# Single-residue replacements in a nanobody designed against a Methylophaga protein

The target was a gamma-glutamylcyclotransferase family protein from Methylophaga.

Target sequence: MNNKYLFVYGTLMHNSEHPMHQVLQAHSEFVCHGRIRAQLYQIHDYPGAVLSNMADDEVHGEVYRLATPSVLAQLDDFEECSAAFPEPREYRRQTVEVTVSGGKSISAWAYIYNHPVDPNKRIVNGRFQLKSWQ

Starting nanobody (VHH) sequence, numbered sequentially: QVQLVESGGGLVQAGGSLRLSCVVSGSIPSRYVMGWYRQAPGKQRELVAAILSTGTQFYVDSVKGRFTISKDNAKKTVYLQMNSLKPEDTADYFCNLVPRYTTEGSVWGQGTQVTVSS

Predicted starting complex, target first:
């Protein structure tokens, strides 16, 4: 395996409380928060990030260092992007550059959304979470 | 509407084995994660093993090689085979069903006690 970092921005983040975050946590160590140059969209009740060339577009998330590289194959099944699933797969796992504190970057895997998106479902602040009114 | 019922817990000597069962009643979503969790006295509930609707399995390091999660779709049952049990495996064991993408609609069983004596 050439890349041991994973960037997550949705269901796999700690604040989702989904059991698959606990799976990730059991096989990795949290490194830092970061962002990628992308647009974030609501897909039903989960998010999808689409890479962007626009400098102001960002998606915020978490970087994990994988201790058990084989977990990626299992996470691919969870994201329904493994070879067992038909094309076009909903997500594609690919390498992205994650900007972290101090202007540095980390090369990490990410699950990038691979179906058409609805422009009206854009999450403009690039952060997946339910907003509360005050 | 969906209910989970665990069984198979009990008292066993260290080195022994138990098989837990979790029977699902009601409608199961087509895409889900089912898991076994455990909670020892004074500790937080923790994931032990999980299985996707596709059959893909996950384990935490402390049970890897000793525990096996499996399912029987015809019986709507998920199993946890626990071998080489240790006193630190003593806990209440809970079955959980969660839709793949969200914790909305998650269901818990009532639990089954496992006690491993030294």
């Amino acid at each position: 395996m050439n890349n041991k970092y994973l960037f997550v921005y949705g269901t796999l983040m700690h604040n989702s409380e989904h059991p698959m975050h606990q799976v990730l946590q059991a096989h990795s160590e949290f490194v830092c928060h970061g962002r990628i140059r992308a647009q974030l969209y609501q897909i039903h009740d989960y998010p999808g990030a689409v890479l962007s060339n626009m400098a102001d577009d960002e998606v915020h998330g978490e970087v994990y260092r994988l201790a058990t590289p084989s977990v990626l194959a299992q996470l691919d099944d969870f994201e329904e992007c493994s070879a067992a699933f038909p094309e076009p797969r909903e997500y594609r796992r690919q390498t992205v550059e994650v900007t972290v504190s101090g202007g540095k970057s980390i090369s990490a895997w990410a699950y990038i959304y691979n179906h058409p998106v609805d422009p009206n479902k854009r999450i403009v602040n690039g952060r997946f979470q339910l907003k509360s009114w005050q | 509407q969906v209910q989970l019922v665990e069984s198979g817990g009990g008292l066993v000597q260290a080195g022994g084995s138990l098989r837990l069962s979790c029977v699902v009643s009601g409608s199961i979503p087509s895409r889900y994660v089912m898991g076994w969790y455990r909670q020892a006295p004074g500790k937080q509930r923790e994931l032990v093993a999980a299985i996707l609707s596709t059959g893909t399995q996950f384990y935490v390091d402390s049970v890897k090689g000793r525990f096996t999660i499996s399912k029987d779709n015809a019986k709507k049952t998920v199993y946890l085979q626990m071998n080489s049990l240790k006193p630190e495996d003593t806990a209440d064991y809970f079955c959980n069903l969660v839709p793949r993408y969200t914790t909305e609609g998650s269901v818990w069983g009532q639990g089954t006690q496992v006690t491993v004596s030294s």

All structures and changes in binding described here were predicted computationally, and none was measured in the laboratory.

(1) R100V replaced a CDR3 arginine that formed a salt bridge with target E80, lay against F78 and E80, and hydrogen-bonded to the backbone of F78 and E79. Its own backbone bonded to target H18. The predicted verdict was a large impairment, and the starting design remained the template. The variant could not be placed confidently on the target, plausibly because valine lacks both the reach and the charge of arginine.

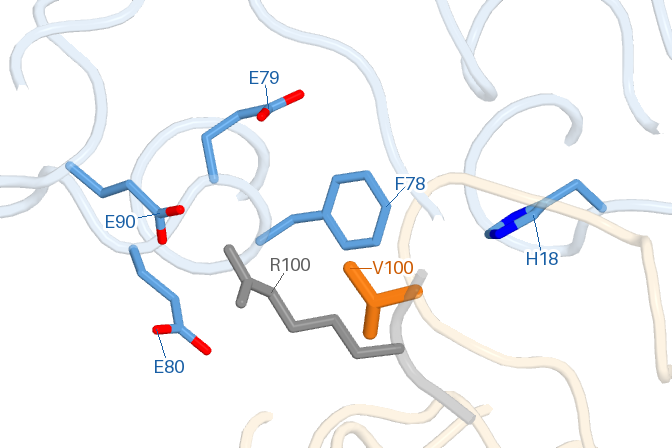
R100V near target H18, F78, E79, E80 and E90, with the old side chain in gray, the new one in orange and target residues in blue. Throughout, dashed lines are the polar contacts of just the one model drawn; some don't hold up in repeat predictions, and the text doesn't count them.

(2) T102Y replaced a CDR3 threonine that rested against target D45. Predicted binding was about level with the template, which was retained. Tyrosine also contacted D45, while binder L47 lost its contact with target V23. The ring found no additional partner, which may explain the lack of benefit.

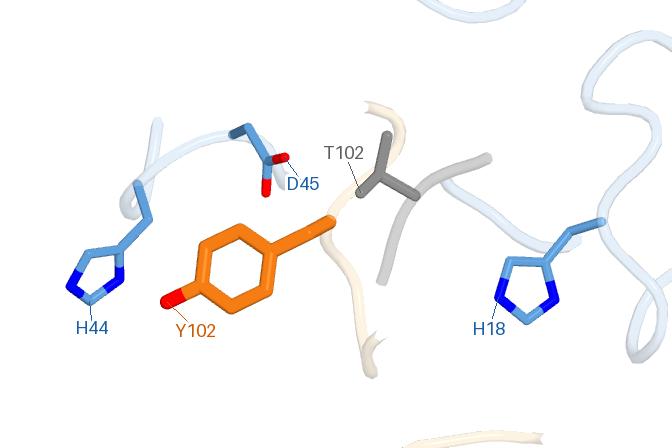
T102Y with target H18, H44 and D45.

(3) V98T altered a CDR3 valine in contact with target H18 and P19. With this replacement, the binder was expected to bind more tightly, and the design became the template. Threonine touched the same two residues, so the contacts did not explain the gain. A hydroxyl on a side chain of similar size may be better suited to the polar histidine nearby.

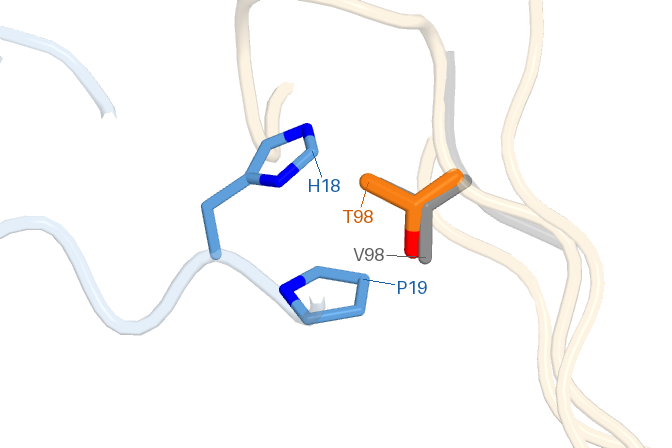
V98T with target H18 and P19.

(4) T54I changed a CDR2 threonine that only grazed target F85. The variant gained predicted affinity, and the replacement was carried forward. Isoleucine packed against both D77 and F85 of the target. Its larger, nonpolar side chain probably filled space beside the phenylalanine ring that threonine had left open.

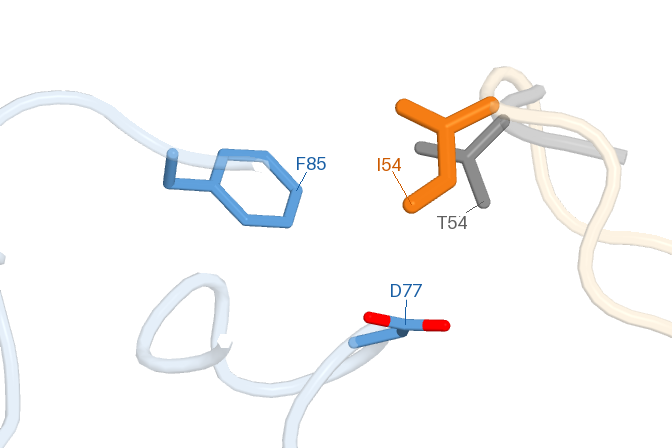
T54I with target D77 and F85.

(5) Y101K replaced a CDR3 tyrosine that contacted target Y46 and F78, hydrogen-bonded to E79 and bonded through its backbone to T11. Predicted binding improved, and Y101K joined V98T and T54I in the template. Lysine kept the contacts with target T11, Y46 and F78, added Y91 and formed a salt bridge with E79. The site appeared to suit a flexible chain that could run past aromatic rings and bring a positive charge to the glutamate.

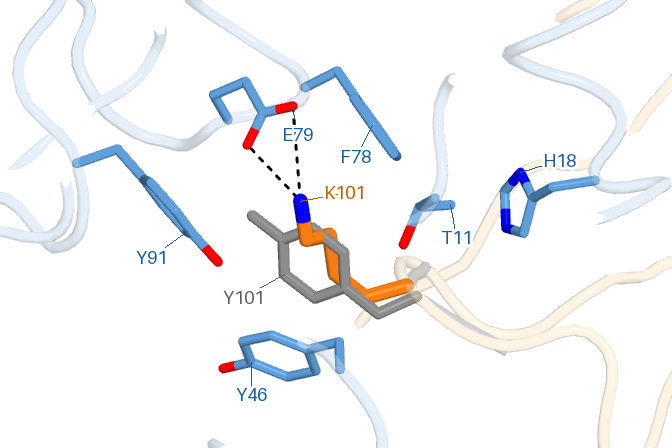
Y101K with target T11, Y46, F78, E79 and Y91.

(6) F58K replaced a CDR2 phenylalanine seated against the helical target residues M20, V23 and Q74. Modelled binding fell far below that of the template, which was kept. Lysine touched the same residues and hydrogen-bonded to the Q74 backbone, and binder E104 gained a salt bridge with target K131. However, binder T56 and Q57 lost their contacts with target Q74, and binder V33 lost target M20. The cost of placing a charge against methionine and valine probably outweighed the new polar interactions.

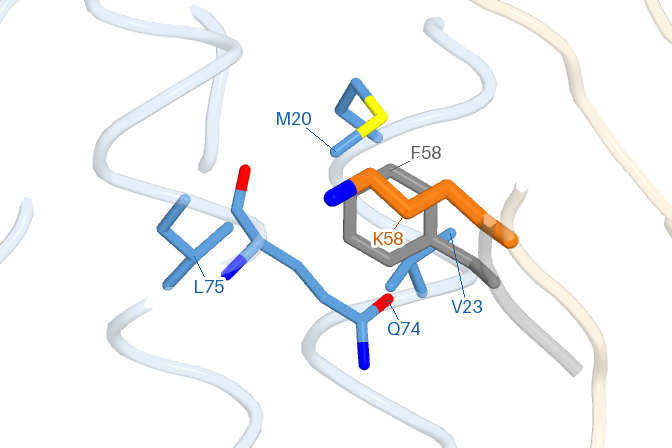
F58K with target M20, V23, Q74 and L75.

(7) R100T removed the CDR3 arginine, which in this template formed salt bridges with target E80 and E90 and also engaged H18 and F78. The binder was expected to bind far less tightly, and the replacement was dropped. Threonine retained only packing against target F78. Binder K101 gained a backbone hydrogen bond to target H18 but lost Y91. Together with R100V, this suggested that a short, uncharged residue, polar or not, could not serve this acidic patch.

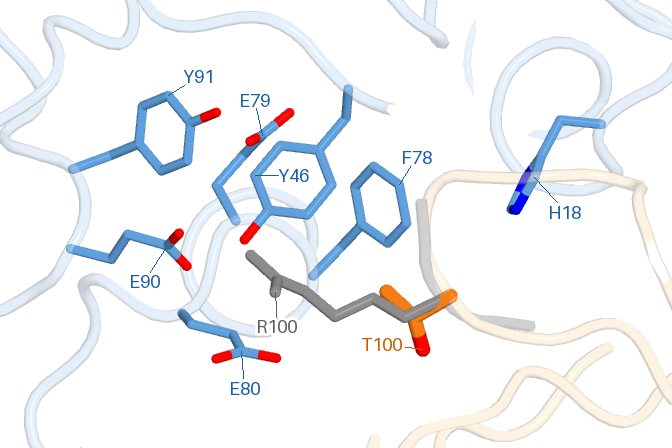
R100T with target H18, F78, E79, E80 and E90.

(8) T56I changed a CDR2 threonine that lay against target Q74 and D77 and hydrogen-bonded to D77. The variant showed a large loss of predicted affinity and was set aside. Isoleucine touched only D77, with no hydrogen bond. Binder Q57 lost its backbone bond to target Q74, and binder V33 and L52 lost target F78 and D77, respectively. The threonine may have helped to seat CDR2 against the target helix.

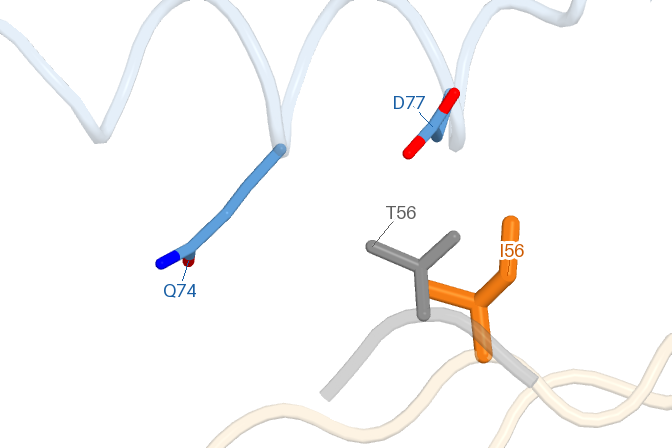
T56I with target Q74 and D77.

(9) R31Y replaced a CDR1 arginine that lay against target E80 and formed a salt bridge with it. Predicted binding was severely impaired, so the arginine stayed. Tyrosine contacted target E80 and F85, but the salt bridge was gone. The added aromatic contact apparently could not make up for the lost charge pair.

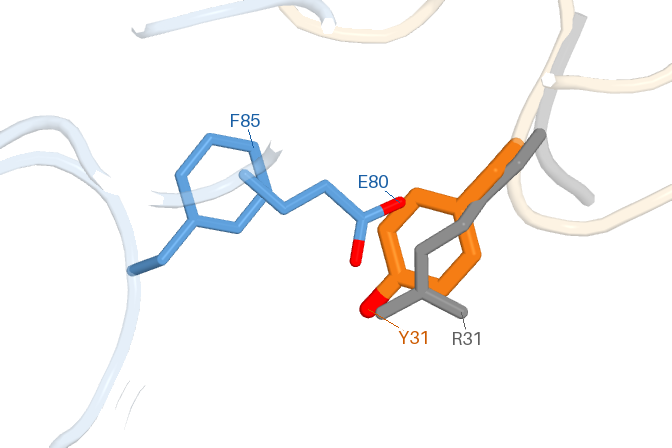
R31Y with target E80 and F85.

(10) L52Y replaced a CDR2 leucine in contact with target D77 and F78. Computed binding was roughly equal to that of the template, which was left unchanged. Tyrosine preserved both contacts and reached target E80, forming a hydrogen bond. There seemed to be room for a ring, although the new bond may only have repaid the cost of removing water from the polar groups.

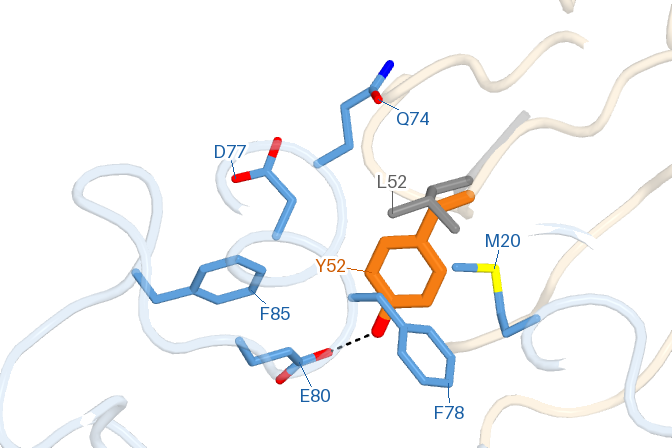
L52Y with target D77, F78 and E80.

(11) F58L exchanged the CDR2 phenylalanine that rested on target M20, V23 and Q74. The binder was expected to bind about as tightly as before, and the template kept phenylalanine. Leucine maintained all three contacts. Set beside F58K, this implied that nonpolar character mattered more here than an aromatic ring.

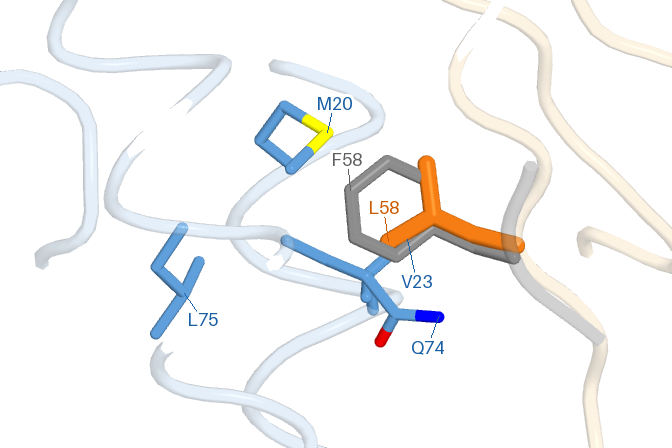
F58L with target M20, V23, Q74 and L75.

(12) T56N replaced the CDR2 threonine that contacted target Q74 and hydrogen-bonded to D77. Predicted affinity dropped sharply, and the template was retained. Asparagine still touched and bonded to target D77 but no longer contacted Q74. The backbone bonds from binder Q57 and Y59 to target Q74 and H27 disappeared, as did the contact of binder V33 with target F78. A hydrogen bond to D77 was thus insufficient, and both replacements at this position pointed to a need for threonine's compact shape.

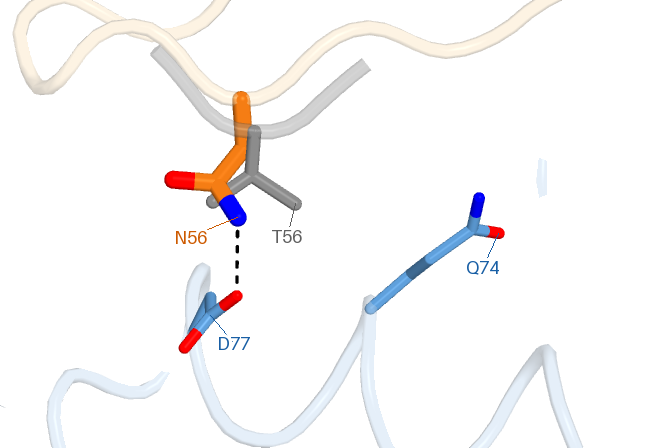
T56N with target Q74 and D77.

(13) P99H changed a CDR3 proline whose backbone hydrogen-bonded to target H18. The prediction was essentially no change in binding, and proline was kept. Histidine only brushed H18, and nearby contacts shifted. Binder R31 gained a salt bridge with target E90 but lost its packing against E80. Binder T103 traded target H18 for a backbone bond to W133, and binder E104 took over from T102 against target D45. These gains and losses may have cancelled.

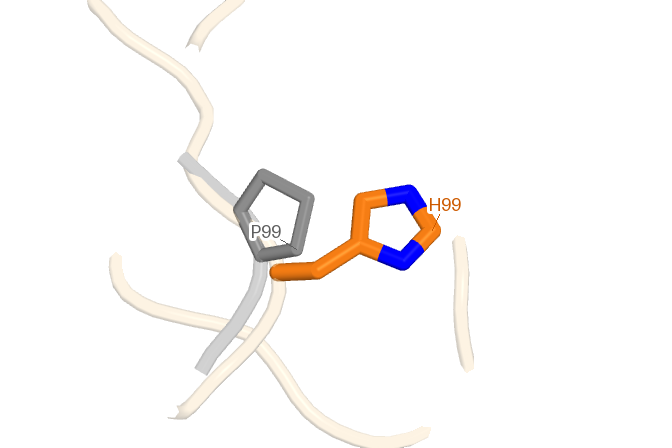
P99H, with no target residue near enough to be drawn.

(14) R31L removed the CDR1 arginine paired with target E80. Modelled binding was much weaker than that of the template, and the replacement was not adopted. Leucine made only marginal contact with E80. As with tyrosine, the likely cause was the absence of a positive charge able to reach the glutamate.

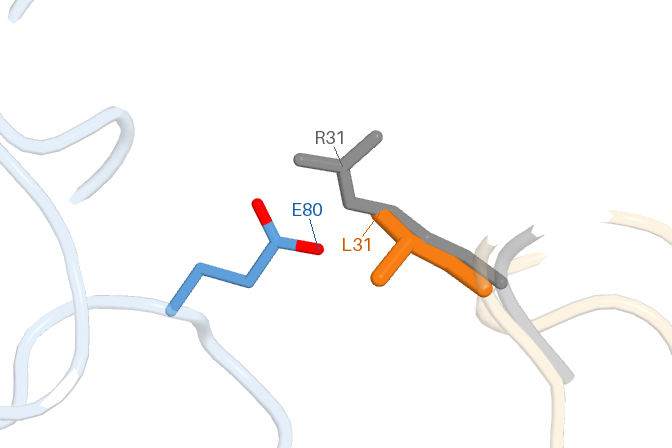
R31L with target E80.

(15) V33A shortened a CDR1 valine nestled against target P19, M20 and F78. The binder was expected to bind much less tightly, and valine was retained. Alanine reached only P19, although binder L52 picked up a contact with target M20. Removing two methyl groups probably left a gap in this hydrophobic cluster.

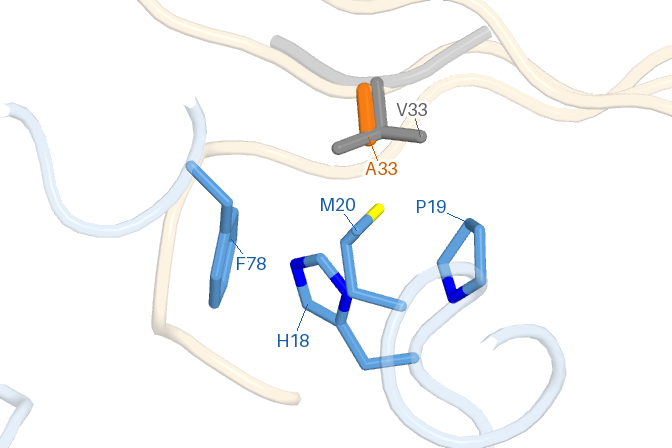
V33A with target H18, P19, M20 and F78.

(16) I54N replaced the CDR2 isoleucine that lay against target D77 and F85. The variant lost predicted affinity, so isoleucine stayed in the template. Asparagine scarcely reached either residue. Like the original threonine, it appeared to offer too little nonpolar surface to the phenylalanine ring.

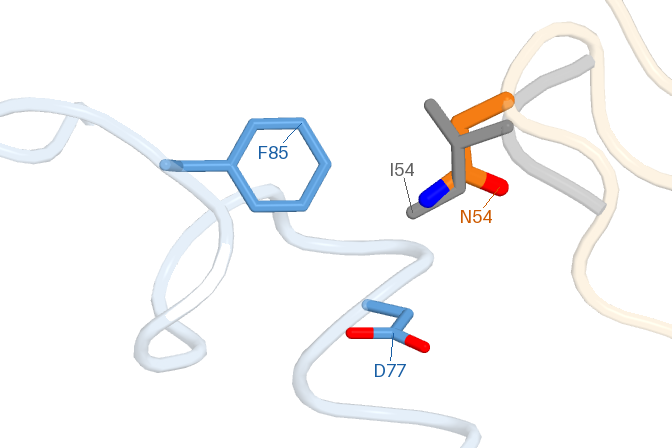
I54N with target D77 and F85.

(17) T98Y enlarged the CDR3 threonine that contacted target H18 and P19. Predicted binding was impaired, and the template was unchanged. Tyrosine kept both contacts and added target E17, hydrogen-bonding to its side chain and backbone. However, binder P99 lost its backbone bond to target H18, and binder T103 shifted from target H18 to T11. The bulky ring probably disturbed the fit of CDR3 around the histidine.

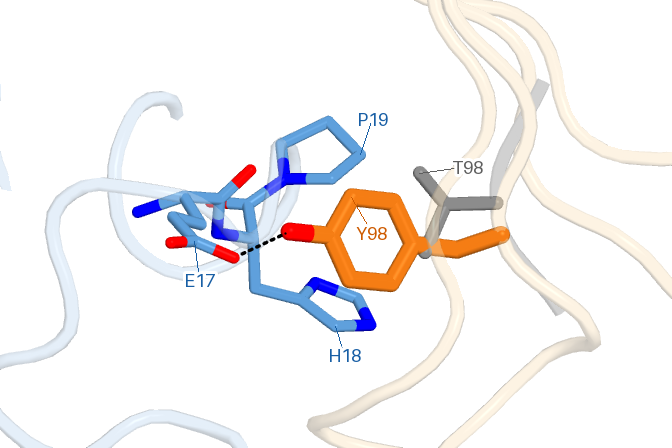
T98Y with target E17, H18 and P19.

The best design overall was V98T+T54I+Y101K. It was predicted to bind far better than the starting nanobody, and its interface was modelled with confidence.

Final sequence: QVQLVESGGGLVQAGGSLRLSCVVSGSIPSRYVMGWYRQAPGKQRELVAAILSIGTQFYVDSVKGRFTISKDNAKKTVYLQMNSLKPEDTADYFCNLTPRKTTEGSVWGQGTQVTVSS

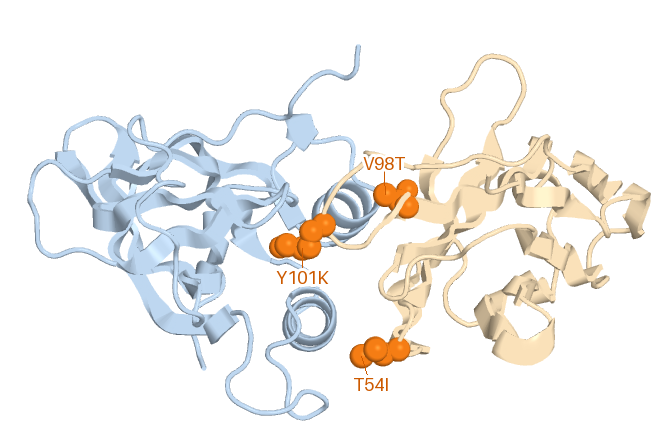
The whole final complex, with the target in pale blue, the binder in pale orange and the side chains of V98T+T54I+Y101K as orange spheres.

Taken together, the predictions favored long, positively charged side chains facing the target's glutamates: binder R31 at E80, R100 at E80 and E90, and K101 at E79. They also favored nonpolar packing, with binder V33 against target P19, M20 and F78, binder I54 against target F85, and phenylalanine or leucine at binder position 58 against target M20 and V23. Compact threonines were preferred at binder position 56, beside target Q74 and D77, and at position 98, beside target H18 and P19. The binder tolerated L52Y, P99H and T102Y individually, without predicted benefit.

The predictions argued against uncharged residues at binder positions 31 and 100, lysine at 58, a smaller side chain at 33, a small polar one at 54, a larger one at 56 and a bulky ring at 98. New hydrogen bonds did not by themselves raise predicted affinity, particularly where existing backbone bonds to target H18 or Q74 were lost.